# A nanobody against 7-carboxy-7-deazaguanine synthase

Our target is 7-carboxy-7-deazaguanine synthase from Nitrososphaerota, possibly one domain of it: MAKYVQSLKIPTYLESACFDSNKFKYVLPFIDFVKIELKTVDSDFVDSKHYPNLIENALDCLRHSITSKKITYIKIVVSSKTKEEPFKKLLSAIFKVASKEDLAGFIIQPTYGISEPSLENLLNLYDIVYPYYKNVRIIPQLQKLMGAR

Our starting nanobody, numbered sequentially along the chain, is: QVQLQESGGGLVQAGGSLRLSCAASGGALDLIAKAWFRQAPGKAREFAAGIIGNGLLIDYEDSVKGRFTISRDNAKNTMYLQMNSLKPEDTAVYYCAASYFVRIDSLFPEETLTYWGKGTQVTVSS

Here is the predicted structure of the unmutated complex.
């Protein structure tokens, strides 16, 4: 699939919230860089009754990315509604699956437009991640390139 | 740098067929995600068909499913869109797009596609 790219060494990237973990696993062999997108239960983007399946799928994809030795990033999308305790619980679950050495980076991404978190909220969440993983960054949505919404 | 060029557009009667080509140049690049988008007069640009790798995953917009077929020629680094049973509502400018980036939850979000062609006009007369 990517044999042309190998002659040029252009990397391939996969980003997924793992709604379909089978598709993730099917594509994974052809990927160099993986970003696993995770959300807390209080996210505006997550139906609470579907959250347990979503999180279990995402953690399974994280596990597969690590065992496949892919360069693996975590991204958590946060909003003004993101509470500390669900966030800490998610971090605990992540670091049961991954060690510090398994990850290439950890991204906190604020929502844009609706329910945007304050700088204070973001810095607090950053402080919660830092003891687990020092290479944590706050990276806003690119919004992005569009200027829309 | 990757450059994309569409060809094969034109005027065709309803019920007819056209085959669009998208050639990648500017280096020997095999982009993992490739798609066709279309923009009808007065409408927003919309996804039509997409392919990951050499057919690993293929997706179609519902209105073209069964009539359009996306395919790829590895040797030529070219993607095709075979359009059969064309309707007047298929009239649009067709754009090819590509990226090194895959997002499999929504396979071909317009904002994730890095490279775009200039488009080719398809006109379907009644």
């Amino acid at each position: 699939m990517a044999k042309y790219v190998q002659s040029l060494k252009i990397p391939t990237y996969l980003e997924s919230a793992c709604f379909d973990s089978n598709k993730f696993k099917y594509v994974l062999p052809f990927i160099d860089f993986v970003k696993i997108e995770l959300k807390t239960v209080d996210s505006d983007f997550v139906d609470s009754k579907h959250y347990p399946n979503l999180i279990e799928n995402a953690l399974d994809c994280l596990r597969h990315s690590i065992t496949s030795k892919k360069i693996t990033y975590i991204k958590i999308v946060v909003s003004s509604k993101t509470k500390e305790e669900p966030f800490k619980k998610l971090l605990s679950a992540i670091f049961k699956v991954a060690s510090k050495e398994d990850l290439a980076g950890f991204i906190i991404q604020p929502t844009y437009g609706i329910s945007e978190p304050s700088l204070e909220n973001l810095l607090n969440l950053y402080d919660i991640v830092y003891p687990y993983y020092k290479n944590v960054r706050i990276i806003p949505q690119l919004q992005k390139l569009m200027g829309a919404r | 740098q990757v450059q994309l060029q569409e060809s094969g557009g034109g005027l065709v009667q309803a019920g007819g067929s056209l085959r669009l080509s998208c050639a990648a140049s500017g280096g020997a690049l095999d982009l993992i995600a490739k798609a066709w988008f279309r923009q009808a007069p007065g409408k927003a640009r919309e996804f039509a068909a997409g392919i990951i790798g050499n057919g690993l995953l293929i997706d179609y917009e519902d209105s073209v499913k069964g009539r359009f077929t996306i395919s790829r020629d590895n040797a030529k680094n070219t993607m095709y869109l075979q359009m059969n049973s064309l309707k007047p509502e298929d009239t649009a400018v067709y754009y090819c797009a590509a990226s090194y980036f895959v997002r499999i939850d929504s396979l071909f979000p317009e904002e994730t596609l890095t490279y775009w062609g200039k488009g080719t006009q398809v006109t379907v007369s009644s």

However plausible they look, all structures and binding effects here are computed, not measured.

## CDR3 and the target strand

We begin with p.Val102Trp, classified as strongly affinity-reducing in the prediction. In the starting design, our reference, binder Val102 makes backbone hydrogen bonds with target Tyr13 and Glu15 and rests against Leu14. With tryptophan, no reliable complex emerges, perhaps because the double ring crowds that pairing.

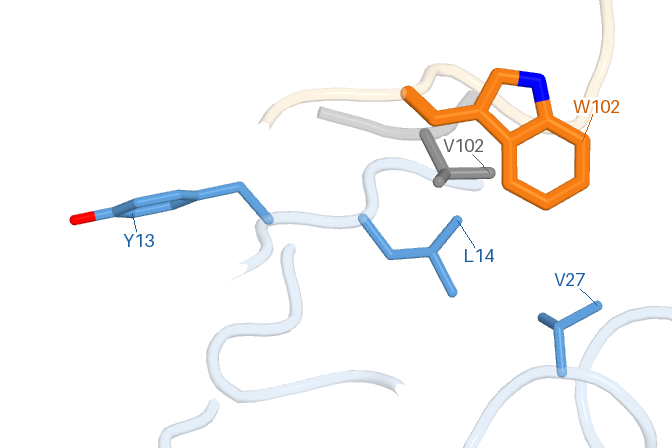
Here is p.Val102Trp near target Tyr13, Leu14 and Val27, with the old side chain gray, the new one orange and the target blue. Each close-up shows one of several predicted models, with close polar atoms joined by dashes; the discussion ignores those that don't recur across predictions.

The model says p.Val102Phe leaves the interface about as strong as before. The binder shifts, keeps those backbone bonds and the Leu14 contact, and extends its ring to target Val27 and Ile31. A single ring apparently fits, but brings no clear gain, so we keep valine.

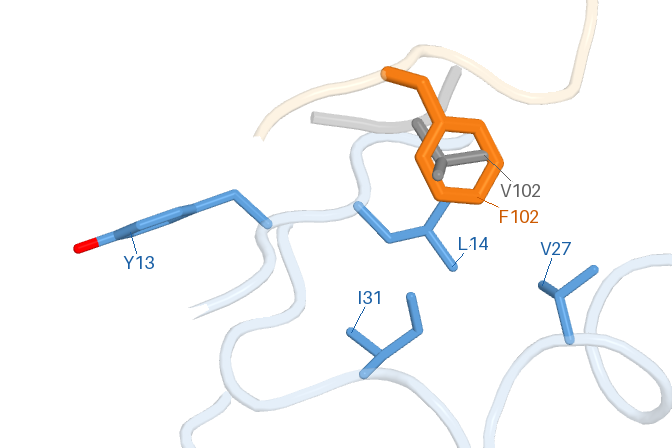
This is p.Val102Phe beside target Tyr13, Leu14, Val27 and Ile31.

If we introduce p.Tyr100Trp, p.Ile104Lys and p.Glu111Phe, the target is expected to find a far looser partner. In the reference, binder Tyr100 leans on target Ile10 and bonds to the Tyr13 backbone, Ile104 nestles against target Leu14, Lys23 and Phe24, and Glu111 has no steady contact. The variant's position is uncertain; putting charge in that largely hydrophobic patch is one suspect.

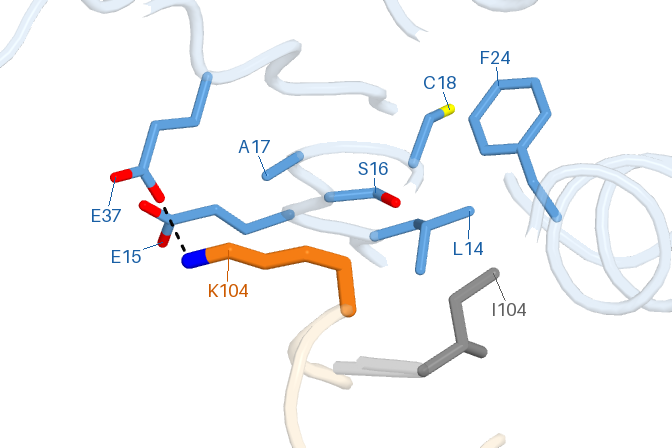
We see p.Ile104Lys with target Leu14, Glu15, Ser16 and Phe24.

Combining p.Ala28Gln, p.Arg103Trp, p.Ile104Phe and p.Glu111Arg sharply reduces predicted affinity. Binder Arg103 normally forms salt bridges with target Glu15 and Glu37, while Ala28 has no regular partner. Neighboring aromatic rings at 103 and 104 may be too bulky, but the model cannot place this binder confidently, and we cannot separate the substitutions.

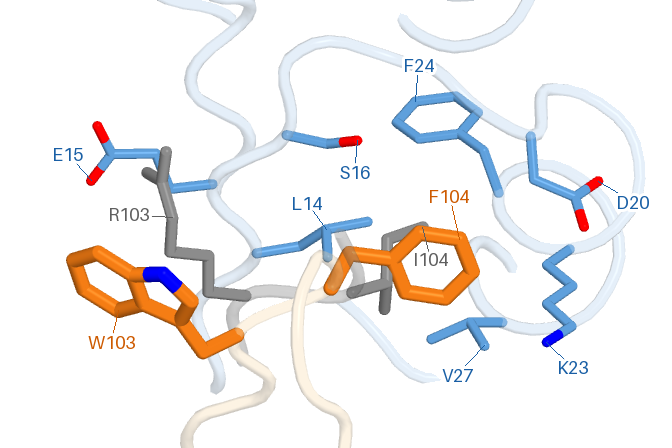
Here p.Ile104Phe and p.Arg103Trp appear near target Leu14, Glu15, Lys23 and Phe24.

## CDR1, CDR2 and the flanking surfaces

According to the model, p.Ile32Tyr, p.Leu56Met and p.Phe101Ser greatly weaken the interface. In the reference, binder Ile32 touches target Thr12, Leu56 covers the helix at target Tyr26, Val27 and Phe30, and Phe101 lies over target Tyr13 and Glu15. Serine offers little of that ring's surface, which might contribute to the lack of a dependable pose.

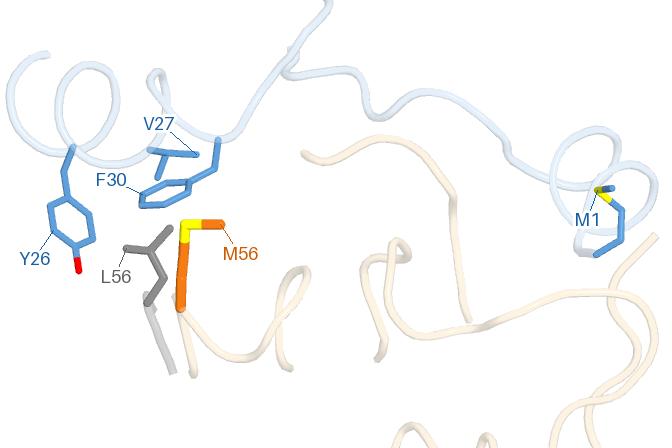
This view shows p.Leu56Met by target Tyr26, Val27 and Phe30.

Build in p.Leu29Val, p.Leu56Tyr, p.Tyr100Trp and p.Ile104Tyr, and the target should, by prediction, hold the binder far more loosely. Binder Leu29, which meets target Leu8 and Ile10, gets shorter, while the other positions grow. Crowding is plausible, though there is no trustworthy arrangement to inspect.

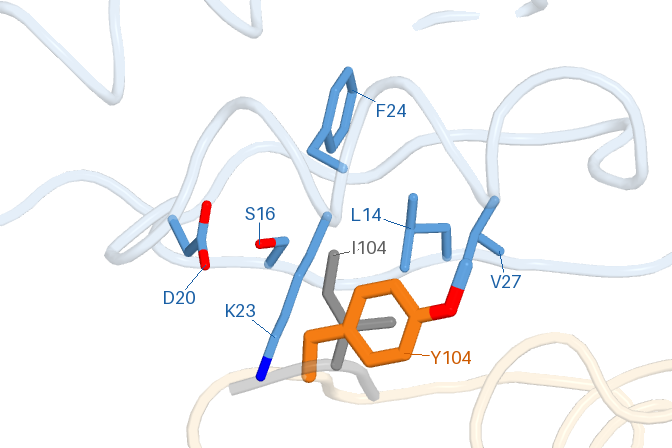
Here is p.Ile104Tyr among target Leu14, Lys23, Phe24 and Val27.

For p.Ala28Trp, p.Leu56Met and p.Asp105Met, the computed verdict is a large loss of affinity. Binder Asp105 hydrogen-bonds to target Ser16 and the Ala17 backbone, and touches Phe19. Methionine is poorly suited to those polar bonds, a possible reason why this design finds no settled position.

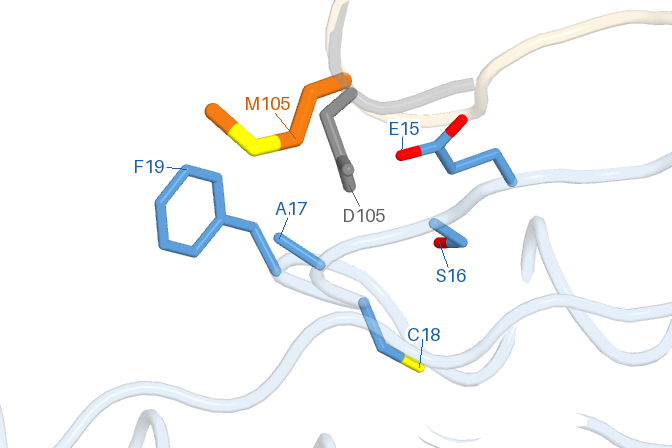
We see p.Asp105Met beside target Ser16, Ala17 and Phe19.

The model tells us that p.Leu56Phe, p.Arg103Gly and p.Asp105Glu leave a much weaker interface. Glycine gives up arginine's salt bridges and makes CDR3 more flexible, while glutamate keeps aspartate's charge but moves it farther out. Either could matter, as could the ring at 56; the pose is too uncertain to say.

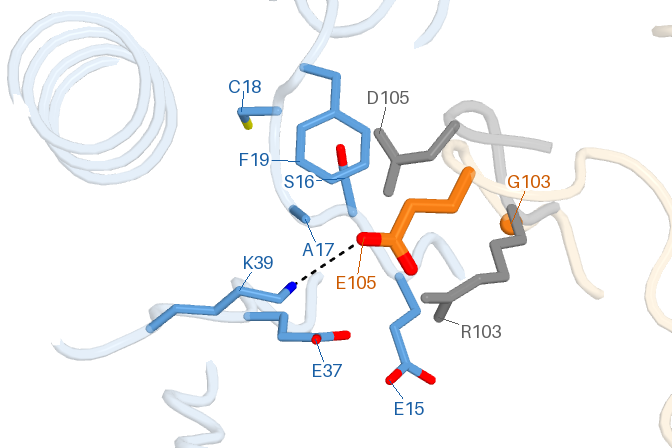
Here p.Asp105Glu and p.Arg103Gly are drawn with target Glu15, Ser16, Ala17 and Glu37.

Give the binder p.Ala28Ser, p.Ile32Pro and p.Tyr100Trp, and we expect a much looser partner, without a credible docked structure. Positions 32 and 100 originally meet target Thr12 and Ile10, respectively. Every design with Trp100 so far has fared badly, hinting at limited room, although that substitution never comes alone.

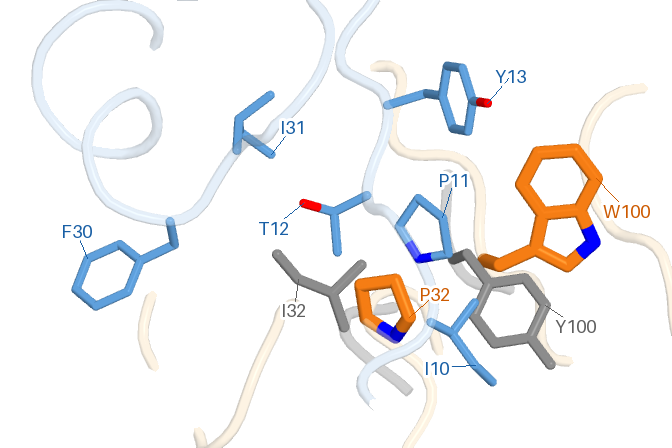
This shows p.Tyr100Trp and p.Ile32Pro around target Ile10, Thr12 and Tyr13.

Together, p.Ile32Val, p.Lys34Met and p.Tyr100Phe are classified as roughly neutral for predicted affinity. The pose shifts, and binder Phe100 retains its contact with target Ile10 and its backbone bond to Tyr13, suggesting the hydroxyl is dispensable. Binder Val32 only grazes target Thr12 and Ile31, and position 34 still has no steady contact. The starting design remains our reference.

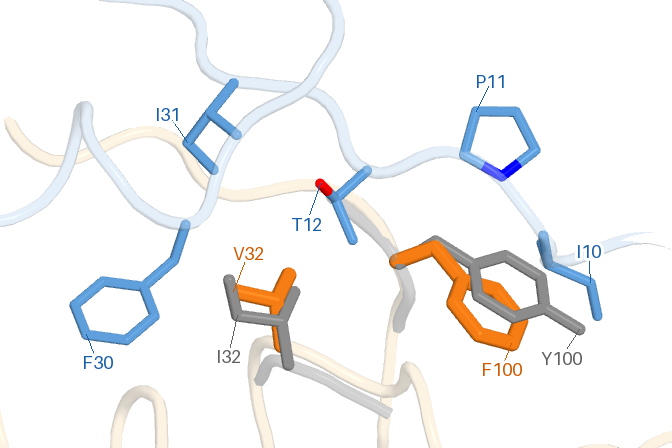
Here are p.Tyr100Phe and p.Ile32Val near target Ile10, Thr12 and Ile31.

## The patch at target Leu14 and Phe24

On its own, says the model, p.Ile104Lys severely weakens the interface. Binder Ile104 packs against target Leu14, Lys23 and Phe24, whereas lysine yields no convincing complex. We can infer that a positive charge is unwelcome among hydrophobic groups and near another lysine.

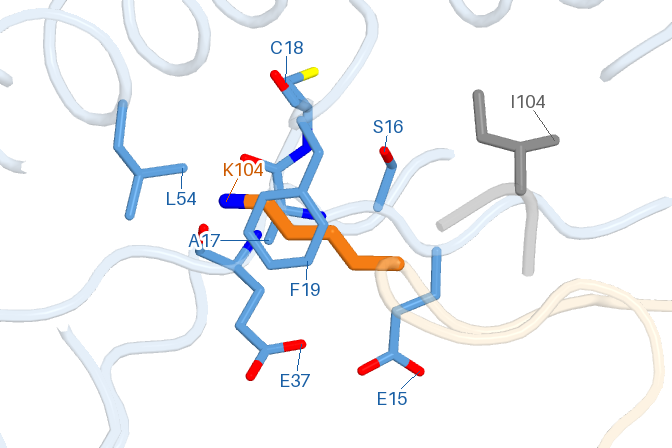
Laid onto the reference pose, p.Ile104Lys appears with target Glu15, Ser16, Phe19 and Glu37.

With p.Ile104Leu, the target is expected to find a tighter partner. Leucine keeps those contacts and adds a backbone hydrogen bond to target Glu15; moving the side-chain branch outward may let the backbones approach. As the binder shifts, its Ile52 reaches target Val27, and its Arg103 leaves both the salt bridge with target Glu37 and the like-charged Lys75. This becomes our reference.

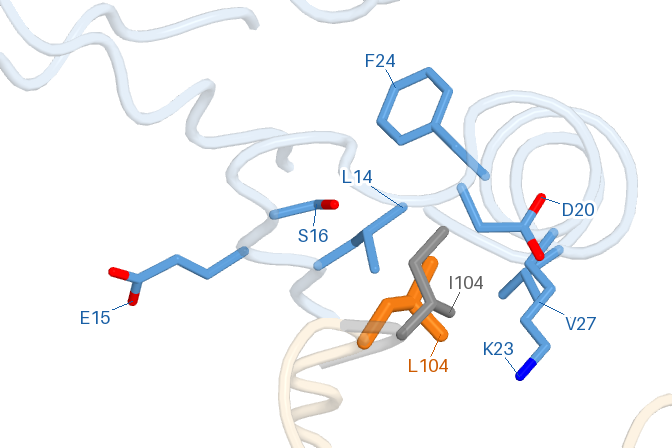
We see p.Ile104Leu with target Leu14, Glu15, Lys23 and Phe24.

## Across the strand and helix

The set p.Ile32Pro, p.Leu56Glu, p.Tyr100Phe and p.Arg103Asp is predicted to enhance affinity. Binder Pro32 adds target Ile31 to its Thr12 contact, Phe100 adds target Thr12 and Tyr13 packing, and Glu56 still lies against target Tyr26 and Phe30. Binder Leu31 and Asn54 also gain contacts, with target Ile10 and Phe30 respectively. Yet binder Asp103 gives up the salt bridge, scarcely reaching target Glu15. Broader packing may outweigh that loss, though no single substitution earns the credit. We carry all four forward.

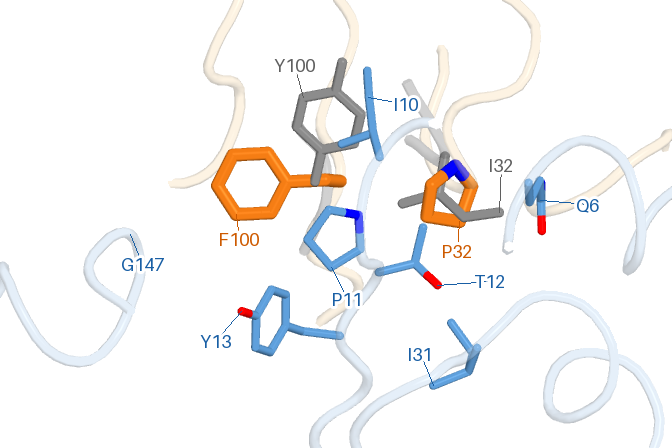
Here p.Tyr100Phe and p.Ile32Pro sit by target Ile10, Thr12, Tyr13 and Ile31.

The model finds that p.Asn54His, p.Leu57Tyr and p.Phe101Leu greatly weaken the interface. Binder His54 still meets target Phe30, and Leu101 still meets target Tyr13 and Glu15. Binder Tyr57 keeps target Lys23 but loses Val27. That modest change hardly explains so large a drop, and the reference stands.

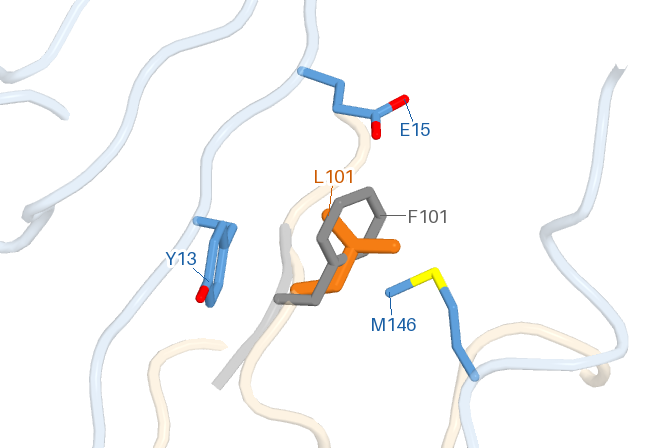
This is p.Phe101Leu near target Tyr13, Glu15 and Met146.

If p.Gly26Ile, p.Asp30Gln, p.Val102Lys and p.Leu104Tyr go in, we predict a far looser partner, with no well-defined pose. Binder Gly26 has no steady contact and Asp30 merely brushes target Lys9. The likelier trouble is at 102 and 104, where charge and bulk replace the aliphatic groups facing target Leu14.

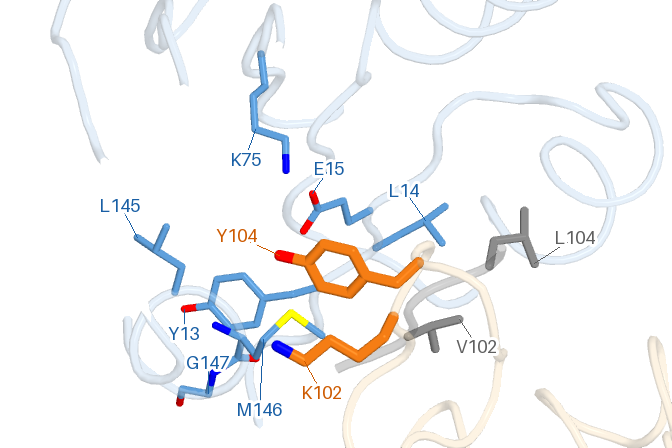
Overlaid on the reference pose, p.Leu104Tyr and p.Val102Lys appear with target Tyr13, Leu14 and Glu15.

The combination p.Leu57Ile, p.Phe101Ile and p.Asp105Ile classifies as strongly affinity-reducing in the computation, and its placement is unresolved. Isoleucine at 105 cannot supply aspartate's side-chain hydrogen bonds around target Ser16 and Ala17. The substitutions might also disturb packing of 57 on the target helix and 101 on the target strand.

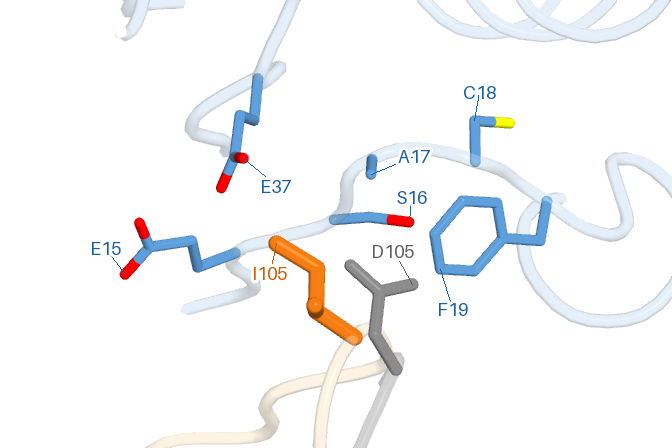
Here is p.Asp105Ile beside target Ser16, Ala17, Phe19 and Glu37.

The model says p.Gly53Val, p.Phe100Val and p.Glu111Gln strengthen the interface. Where binder Gly53 only skimmed target Phe30, valine packs against Val27 and Phe30. Binder Val100 preserves the ring's contacts and backbone bond, and Gln111 turns a faint contact with target Gln143 into a hydrogen bond. These gains plausibly offset the contacts lost by binder Leu31, Ile52 and Glu56, with target Ile10, Val27 and Phe30 respectively. We keep all three.

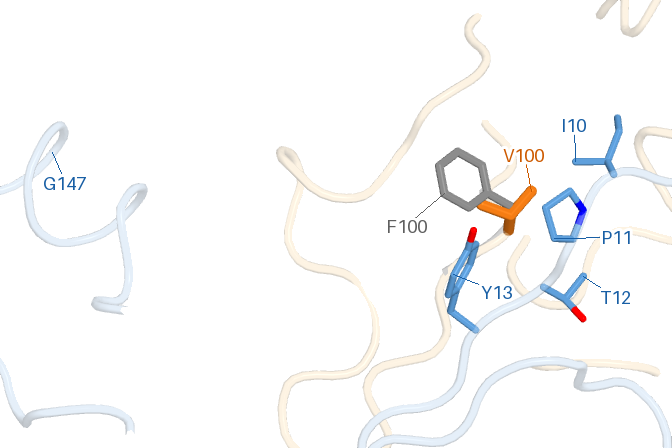
We see p.Phe100Val against target Ile10, Thr12 and Tyr13.

## What this target wants

That design is the best overall, with a confidently modelled interface and predicted binding far better than at the start: QVQLQESGGGLVQAGGSLRLSCAASGGALDLPAKAWFRQAPGKAREFAAGIIVNGELIDYEDSVKGRFTISRDNAKNTMYLQMNSLKPEDTAVYYCAASVFVDLDSLFPEQTLTYWGKGTQVTVSS

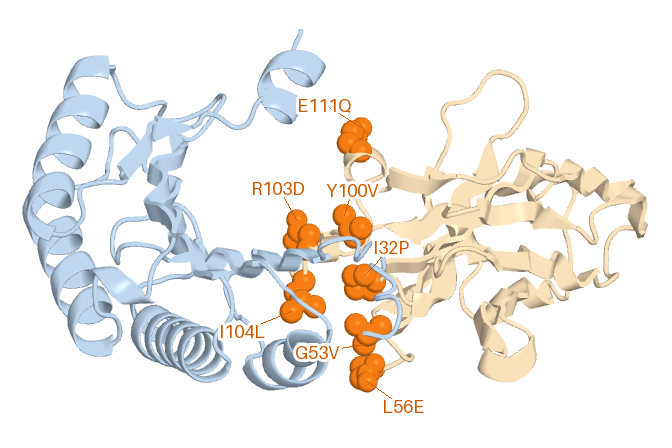
The whole complex shows the target in pale blue, the binder in pale orange and the side chains changed from the start as orange spheres.

The predictions favor CDR3 pairing with the target strand, through backbone bonds from binder positions 100, 102 and 104 to target Tyr13 and Glu15. They favor leucine at 104, the only gain isolated to one substitution. Position 102 accepts valine or phenylalanine, and 100 accommodates valine, phenylalanine or tyrosine.

Around this core, the favored design places Pro32 against target Thr12 and Ile31; Val53, Asn54, Glu56 and Leu57 along the target helix; and an amide at 111 toward target Gln143. It retains Phe101 over target Tyr13 and Asp105 at the Ala17 backbone, positions altered only in combinations that fared badly. A salt bridge from 103 appears optional, although Asp103 near target Glu15 is a like-charge pairing with no demonstrated benefit.

The predictions argue most clearly against tryptophan at 102 and lysine at 104. Less certainly, because they come only in combinations, they disfavor tryptophan at 100, aromatic rings at 104 and replacing Asp105.